# Tuning an antibody against a bacterial DUF1722 protein

The target is a bacterial protein containing DUF1722, a domain of unknown function, and the sequence used here may cover only one domain of it. The site is mostly helical, with loop residues along its edges, and mixes charged, polar and hydrophobic side chains.

Target sequence: MNDNKKISQKLWAQNKYLVLSKSQKIYKDIRALLKKEDIAPDEVQLLIDQAIKLEENPKEVINSLQHIWGYFKNCAEKNAKEKFLNMIELYKYGKINKKEILIYLLTLLKKYPNKYLEDSNIFKEEEN

The binder is an antibody Fv made of VH and VL chains, each numbered sequentially.

Starting design: VH: QVQLQQPGAELVKPGASVKLSCKASGYTFTDYYMHWVKQRPGHGLEWIGEINPNSGNTNYNEKIQKKATLTADKSSSTAFMQLSSLTSEDSAVYYCARAYAAFVLDVWGAGTTVTVSS VL: DILLTQSPAILSVSPGERVSFSCRASQSVLMFLHWYQQRTNGSPRLLIKYSSQSVSGIPSRFSGSGSGTDFTLSINSVESEDIANYYCQQTFSLPYTFGSGTKLEIK

This is the structural model for those sequences.
């Protein structure tokens, strides 16, 4: 018995913020796809792969990083928010790359654990 | 060029205060955190604290007796550290350093040598 | 506070040799470990950021590795200009801390 819906939902959860950092359109397309009764994991993977191949777009990256920041908004100290916003401005003007911001968000994730984010592939793309 | 200019030396008496300056040039002063680092002979490097020059907000090394007060002047692109109630243990070189992405000290001043007379 | 233990305190090698500097953290700092060089009478200079990332303007003979608690800085062929003290720094947790340093000497 295939459990296609569970597989597709797990695949999505792991790649949601990575996809959002690449294309809001593909993000929405996958969400629509996941509403189908008879979902195929290969369809979800195909769209994820299309998003991953896109060139970096700073607007989409900032949007995704701000969504991740939302997990820490209510628990992080004022100092953490100031550092995050400073890095977003530096990234916007090409003074740092997105890797620096992702590395910072990992420190917050260590301090304020969240299983959903811990399993997210956006944090893993820069490793190797 | 990105530069941090610090006075070379300060001679102070025990119990007094001193205000050390760090003038930034070649970059937008308010975009980057400024850190301060102490180096005593034989004790290596010790992180004192950091300031966001845009907001004036600070974080200090809580292990150091609260000797340091960090401030920043946007109009002169200058960060300051005031050291109070000086003793001979405060004789050291004090560096300012710019933080790339808030954490990585990519540009350092030449340091100010503070000598507390006995 | 996170203690960074650097060993050995002094390394003495011949020109052209490979040398490695060790930095061990008292608890995990992930990849938030940076390396600095300080020549006599000089300011610290950033060599390696985030454990293993290169820094513009630093010779390619310098490299870094490790994560968590055990970190290594390497020079694959030591040159006379590399005579200096080498410090690791963690920026994972406040207060940020430096290692005690390793002095490199050339025979």
């Amino acid at each position: 018995m295939n459990d296609n819906k569970k597989i597709s939902q797990k695949l999505w959860a792991q790649n949601k913020y990575l996809v959002l950092s690449k294309s809001q359109k593909i993000y929405k397309d996958i969400r629509a796809l996941l509403k189908k009764e008879d979902i195929a994991p290969d369809e979800v993977q195909l769209l994820i792969d299309q998003a991953i191949k896109l060139e970096e777009n700073p607007k989409e990256v900032i949007n995704s990083l701000q969504h991740i920041w939302g997990y820490f908004k209510n628990c992080a100290e004022k100092n953490a928010k100031e550092k995050f916003l400073n890095m977003i401005e530096l990234y916007k003007y090409g003074k740092i790359n997105k890797k620096e911001i992702l590395i910072y968000l990992l420190t917050l994730l260590k301090k304020y654990p969240n299983k959903y984010l811990e399993d997210s592939n956006i944090f893993k793309e820069e490793e190797n | 060029q990105v530069q941090l200019q610090q006075p070379g030396a300060e001679l102070v008496k025990p119990g007094a205060s001193v205000k050390l300056s760090c003038k930034a040039s070649g970059y937008t002063f308010t975009d980057y955190y400024m850190h301060w680092v102490k180096q005593r002979p034989g004790h290596g490097l010790e992180w004192i604290g950091e300031i966001n020059p845009n907001s004036g907000n600070t974080n200090y090394n809580e292990k150091i007796q609260k000797k340091a007060t960090l401030t920043a002047d946007k109009s002169s692109s200058t960060a300051f550290m005031q050291l109070s109630s000086l003793t001979s243990e405060d004789s050291a070189v004090y560096y300012c350093a710019r933080a790339y992405a808030a954490f990585v000290l990519d540009v350092w001043g030449a340091g100010t040598t503070v000598t507390v007379s006995s | 506070d996170i203690l960074l233990t650097q060993s050995p305190a002094i390394l003495s090698v011949s020109p052209g040799e490979r040398v490695s500097f060790s930095c061990r953290a008292s608890q995990s700092v992930l990849m938030f470990l940076h390396w600095y060089q300080q020549r006599t009478n000089g300011s610290p200079r950033l060599l390696i950021k985030y454990s293993s990332q290169s820094v513009s303007g630093i010779p390619s003979r310098f490299s870094g590795s490790g994560s968590g608690t055990d970190f290594t800085l390497s020079i694959n062929s030591v040159e006379s200009e590399d005579i200096a003290n080498y410090y690791c720094q963690q920026t994972f947790s406040l207060p940020y801390t430096f290692g005690s340093g390793t002095k490199l000497e050339i025979k």

All structures and outcomes here are computed, with a model judging each interface, and none is measured. Each candidate is made from the baseline, the best design so far, and compared with it. Binder residues carry a VH or VL label, and unlabelled residues belong to the target.

## VH CDR-H1 and CDR-H2

The first candidate is VH N57A, which trims a polar CDR-H2 side chain to a methyl group. The model cannot place the starting design reliably, so the asparagine has no known contacts. The candidate ranks lower and is dropped. Its pose is also uncertain, leaving no structural explanation.

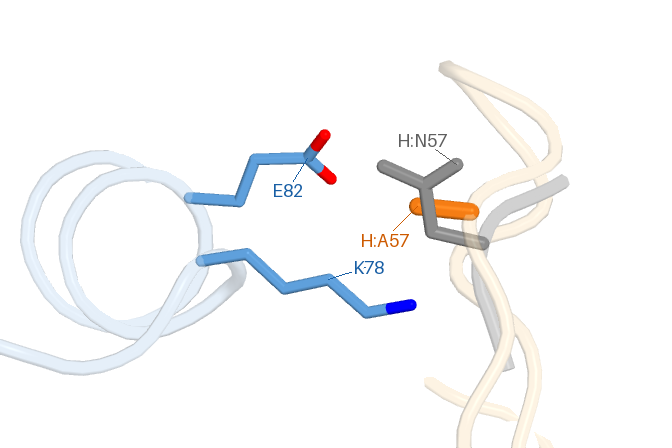
VH N57A with target K78 and E82, showing the old side chain in gray, the new one in orange and target residues in blue. Here and below, any dashes link polar atoms that lie close in one sampled model; the text counts only contacts that most of the models share.

VH Y32L replaces a CDR-H1 aromatic ring, whose contacts are likewise unknown, with a branched hydrophobic group. Predicted binding is weaker, so the tyrosine stays. Again there is no dependable pose to interpret.

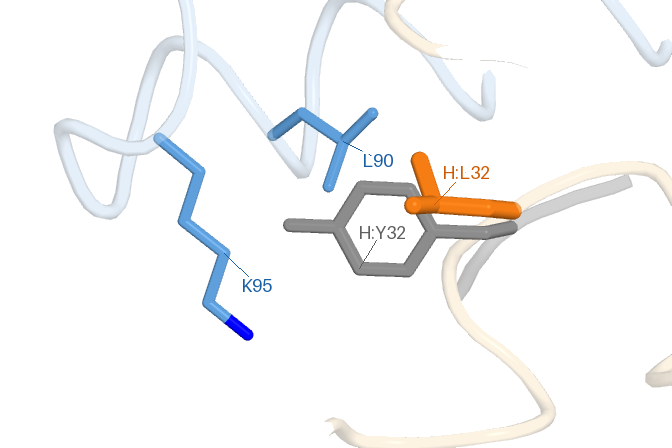
VH Y32L with target L90 and K95.

VH N54R puts a long, positive side chain in CDR-H2, in place of an asparagine with no established partner. The modelled interface improves, and this becomes the baseline. The Fv now takes a definite pose, with the arginine just grazing E89. Opposite charges may help, though so faint a contact explains little.

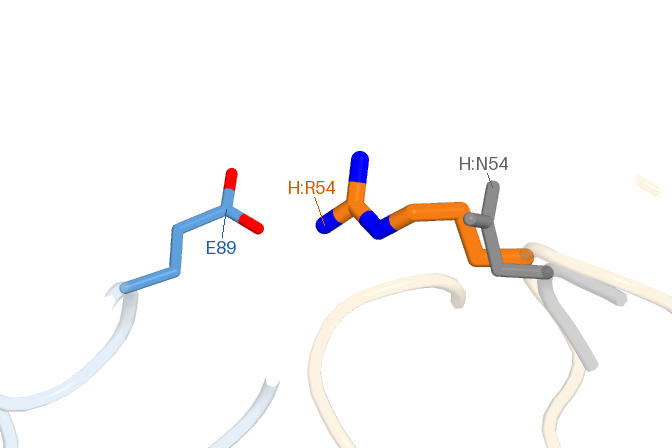
VH N54R with target E89.

## CDR-H3 and its neighbours around K83

VH A102D adds an acid in CDR-H3, where the alanine rests against K83. By the model, the candidate is more likely to bind, and it is carried forward. The aspartate packs against K83 and N86, with a backbone hydrogen bond to the former and a hydrogen bond to the latter. VH R54 also gains a hydrogen bond to N86 and VH Y100 one to E100, while VL L30 leaves K110. A carboxylate probably suits this pairing of a lysine and an amide.

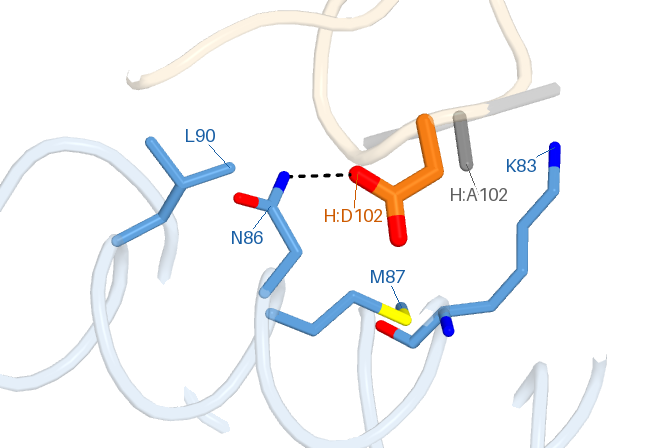
VH A102D with target K83, N86, M87 and L90.

The next candidate combines VH N52D, VH N59D and VH F103Y. In the baseline, VH N52 packs against and hydrogen-bonds to E82, VH N59 touches N79, and VH F103 lies against K83 and Y104. The modelled interface deteriorates sharply, and the set is discarded. No reliable pose remains. An acid facing E82 could be repelled, and a new hydroxyl could be hard to bury, but the mutations cannot be judged separately.

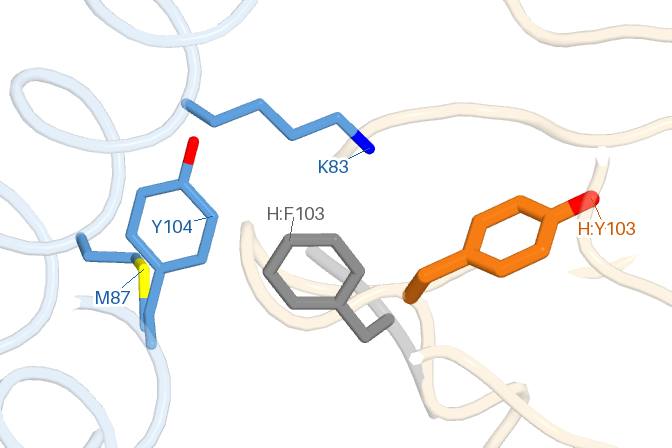
VH F103Y, laid onto the earlier design's pose, with target K83, M87 and Y104.

## CDR-L1 and CDR-H3 along the E100 to K110 stretch

VL L30I moves the branch point of a CDR-L1 side chain that sits against L106 and T107. Predicted binding is about the same, and the baseline keeps leucine. The isoleucine touches K110 instead, and VL Y50 gains a hydrogen bond to E100. The exchanged contacts seem roughly equivalent.

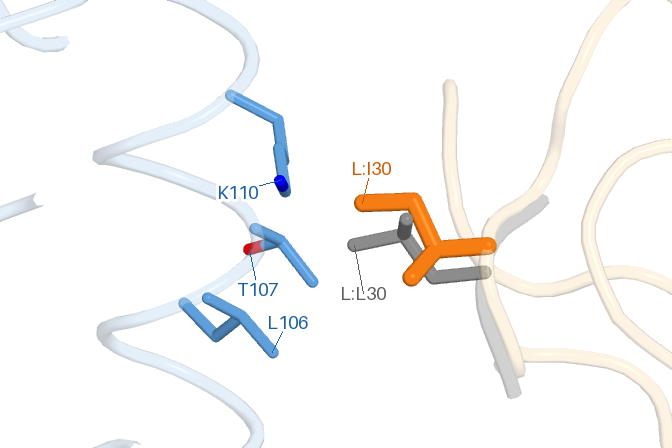
VL L30I with target L106, T107 and K110.

VH Y100V shortens a CDR-H3 residue that packs against I96 and E100 and hydrogen-bonds to E100. The candidate is expected to be a much weaker binder and is set aside. The model no longer settles on a pose, plausibly because valine offers neither the ring's reach nor its hydroxyl.

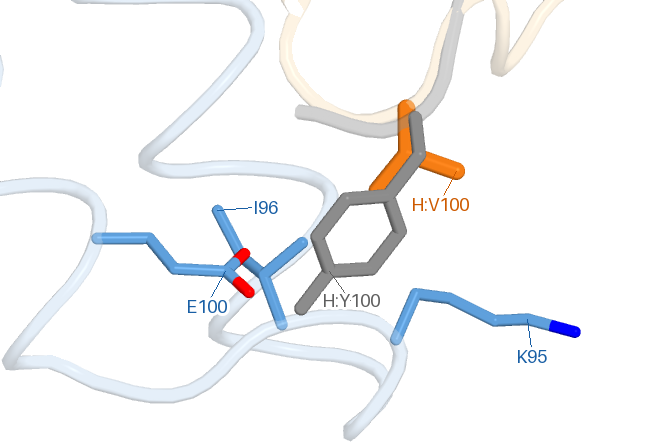
VH Y100V with target K95, I96 and E100.

## The CDR3 loops of VL and VH

VL S93D places an acid in CDR-L3, where the serine only brushes K111. This candidate ranks higher and takes over as the baseline. The aspartate packs against K111 and forms a salt bridge with it, so charge pairing is the likely benefit.

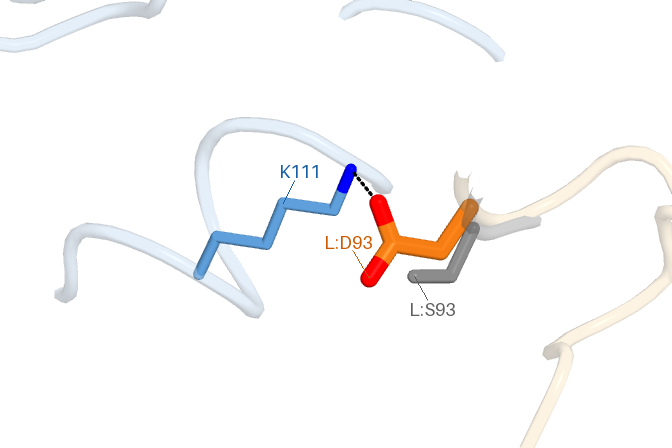
VL S93D with target K111.

Next door, VL L94Y enlarges a residue that makes only glancing contact with N79. The model finds it less likely to bind, so it is not adopted. Yet the tyrosine packs against N79 and hydrogen-bonds to it, and VH N59 gains a hydrogen bond there too. These contacts do not account for the drop.

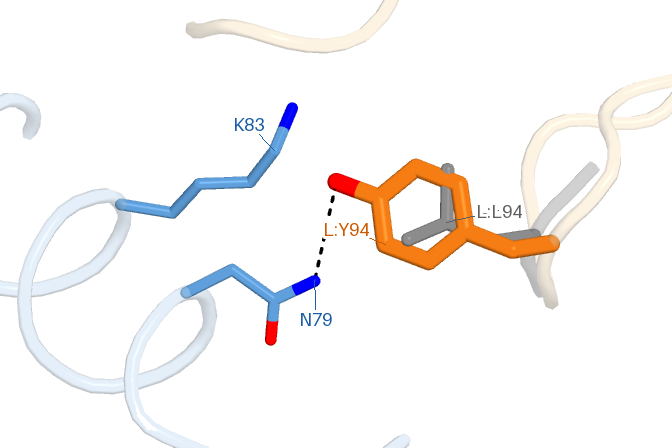
VL L94Y with target N79 and K83.

VH D102S removes the charge from the residue that packs against and hydrogen-bonds to both K83 and N86. Predicted binding is far weaker, and aspartate stays. Serine keeps those hydrogen bonds but no longer packs against N86. Elsewhere, VH R54 loses its bond to N86, VH A101 leaves E100 and VL Y50 leaves I103. Since alanine also ranks below aspartate, the carboxylate's size and charge probably help seat the surrounding loops.

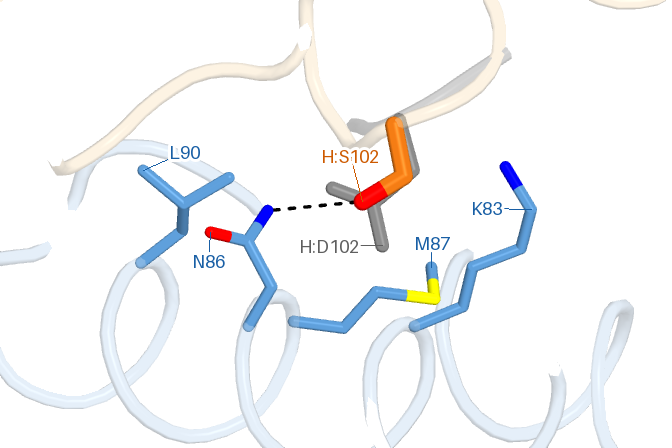
VH D102S with target K83, N86, M87 and L90.

VL Y96L replaces a CDR-L3 tyrosine that hydrogen-bonds to K83. The candidate ranks far lower and is dropped. Its pose becomes uncertain. Leucine cannot make that bond, and the ring may also support the neighbouring loops.

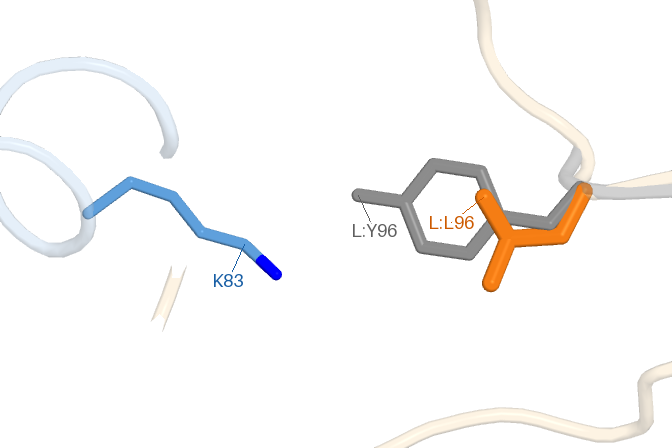
VL Y96L, laid onto the earlier design's pose, with target K83.

## Across the VH and VL footprint

VH D31Y, VH Y32V and VL F92E come together. VH D31 has a salt bridge with K95, a backbone hydrogen bond to N86 and contact with L90, which VH Y32 also touches. VL F92 lies against T107, K110 and K111, with a backbone hydrogen bond to K111. The modelled interface deteriorates greatly, and the baseline stands. No trustworthy pose emerges. Losing a charge pair and aromatic packing could be responsible, in unknown shares.

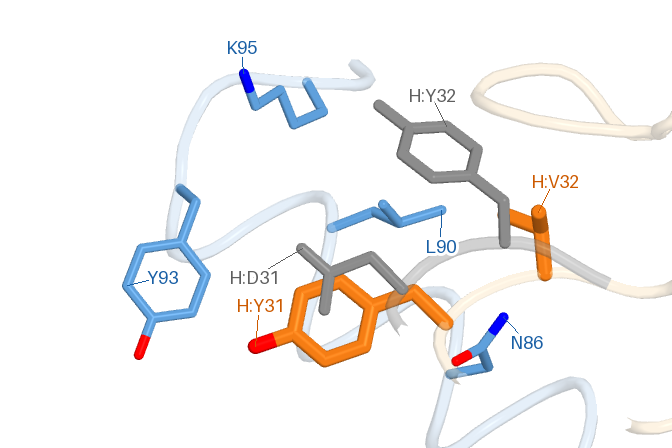
VH D31Y and VH Y32V with target N86, L90, Y93 and K95.

Another candidate joins VH R54N, VH D102G and VL D93S. VH R54 hydrogen-bonds to N86, VH D102 engages K83 and N86, and VL D93 pairs with K111. This is expected to be a far weaker binder, and it is not kept. The model cannot place it with confidence. That fits the removal of side chains that each helped when introduced, though their separate costs are unknown.

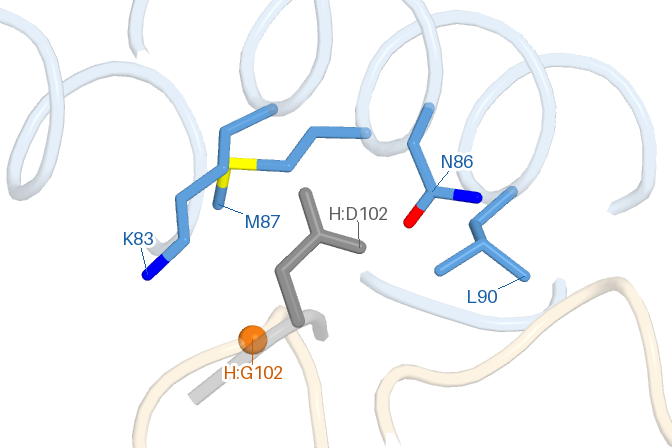
VH D102G with target K83, N86, M87 and L90.

VH Y32H, VH R54S and VL F32W alter the tyrosine on L90, the arginine bonded to N86, and a CDR-L1 phenylalanine lying against I103, Y104 and T107. By the model, binding is much less likely, so the baseline is unchanged. The histidine hardly reaches L90, and the serine has no lasting contact. The tryptophan packs against I103 and Y104 and hydrogen-bonds to T107, but VL L30 leaves L106 and T107, and VH Y33 stops packing against N86. Looser packing in both chains may be the cause, with no single mutation to blame.

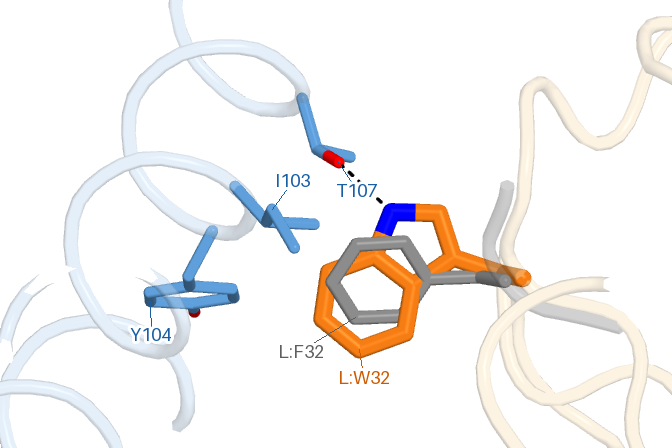
VL F32W with target I103, Y104 and T107.

VL F32L, VL S52T and VL L94Y make up a candidate confined to one chain. VL F32 covers I103, Y104 and T107, VL S52 in CDR-L2 has no persistent contact, and VL L94 skims N79. Predicted binding is stronger, and all three are kept. The new leucine retains I103 and T107, the threonine stays clear of the target, and the tyrosine and VH N59 again hydrogen-bond to N79. VH D102 stops packing against K83, VL Y96 loses its bond to K83, and VL D93 comes close to the similarly charged E77.

Since VL L94Y alone ranks lower, one or both of its companions must matter. Perhaps the smaller leucine lets the Fv shift to accommodate the tyrosine, but no candidate tests this.

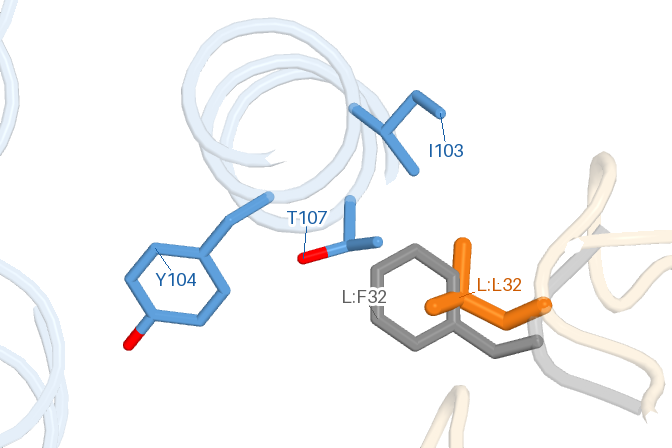
VL F32L with target I103, Y104 and T107.

## What this target wants

The best design carries VH N54R and A102D with VL F32L, S52T, S93D and L94Y. It ranks far above the start and has a confidently predicted interface.

Final design: VH: QVQLQQPGAELVKPGASVKLSCKASGYTFTDYYMHWVKQRPGHGLEWIGEINPRSGNTNYNEKIQKKATLTADKSSSTAFMQLSSLTSEDSAVYYCARAYADFVLDVWGAGTTVTVSS VL: DILLTQSPAILSVSPGERVSFSCRASQSVLMLLHWYQQRTNGSPRLLIKYSTQSVSGIPSRFSGSGSGTDFTLSINSVESEDIANYYCQQTFDYPYTFGSGTKLEIK

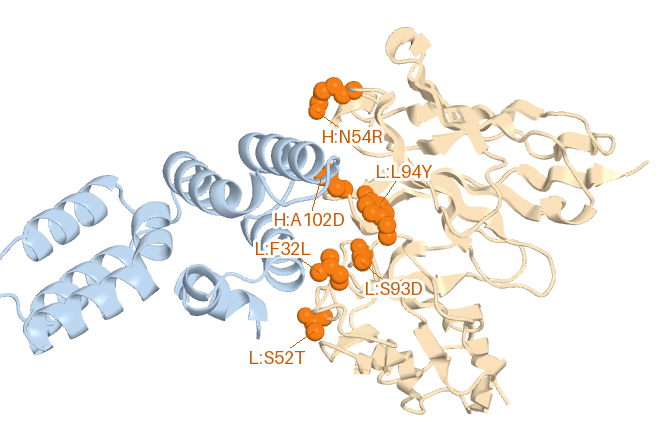
The final complex, with the target in pale blue, the binder in pale orange and side chains that differ from the start as orange spheres.

The predictions favor acids near the target's lysines: VH D102 in the region of K83 and N86, and VL D93 against K111. The final model also pairs VH E50 with K83 and VH D31 with K95. Around E82 it uses neutral hydrogen bonders, namely VH Y33, N52, S55 and N57.

Aromatic rings supply much of the packing, with VH Y100 on I96 and E100, VH Y32 on L90, VH F103 on K83, M87 and Y104, and VL F92 on T107, K110 and K111. Leucines at VL 30 and 32 cover I103, L106 and T107, and isoleucine does about as well at VL 30. VH R54 and VL Y96 are favored in their single-mutation comparisons, although neither keeps a steady target contact in the final model.

The clearest changes to avoid, by these predictions, are serine at VH 102, valine at VH 100 and leucine at VL 96. Tyrosine at VL 94 appears in an improved design only alongside other mutations, so an added hydrogen bond needs to be judged with the whole interface.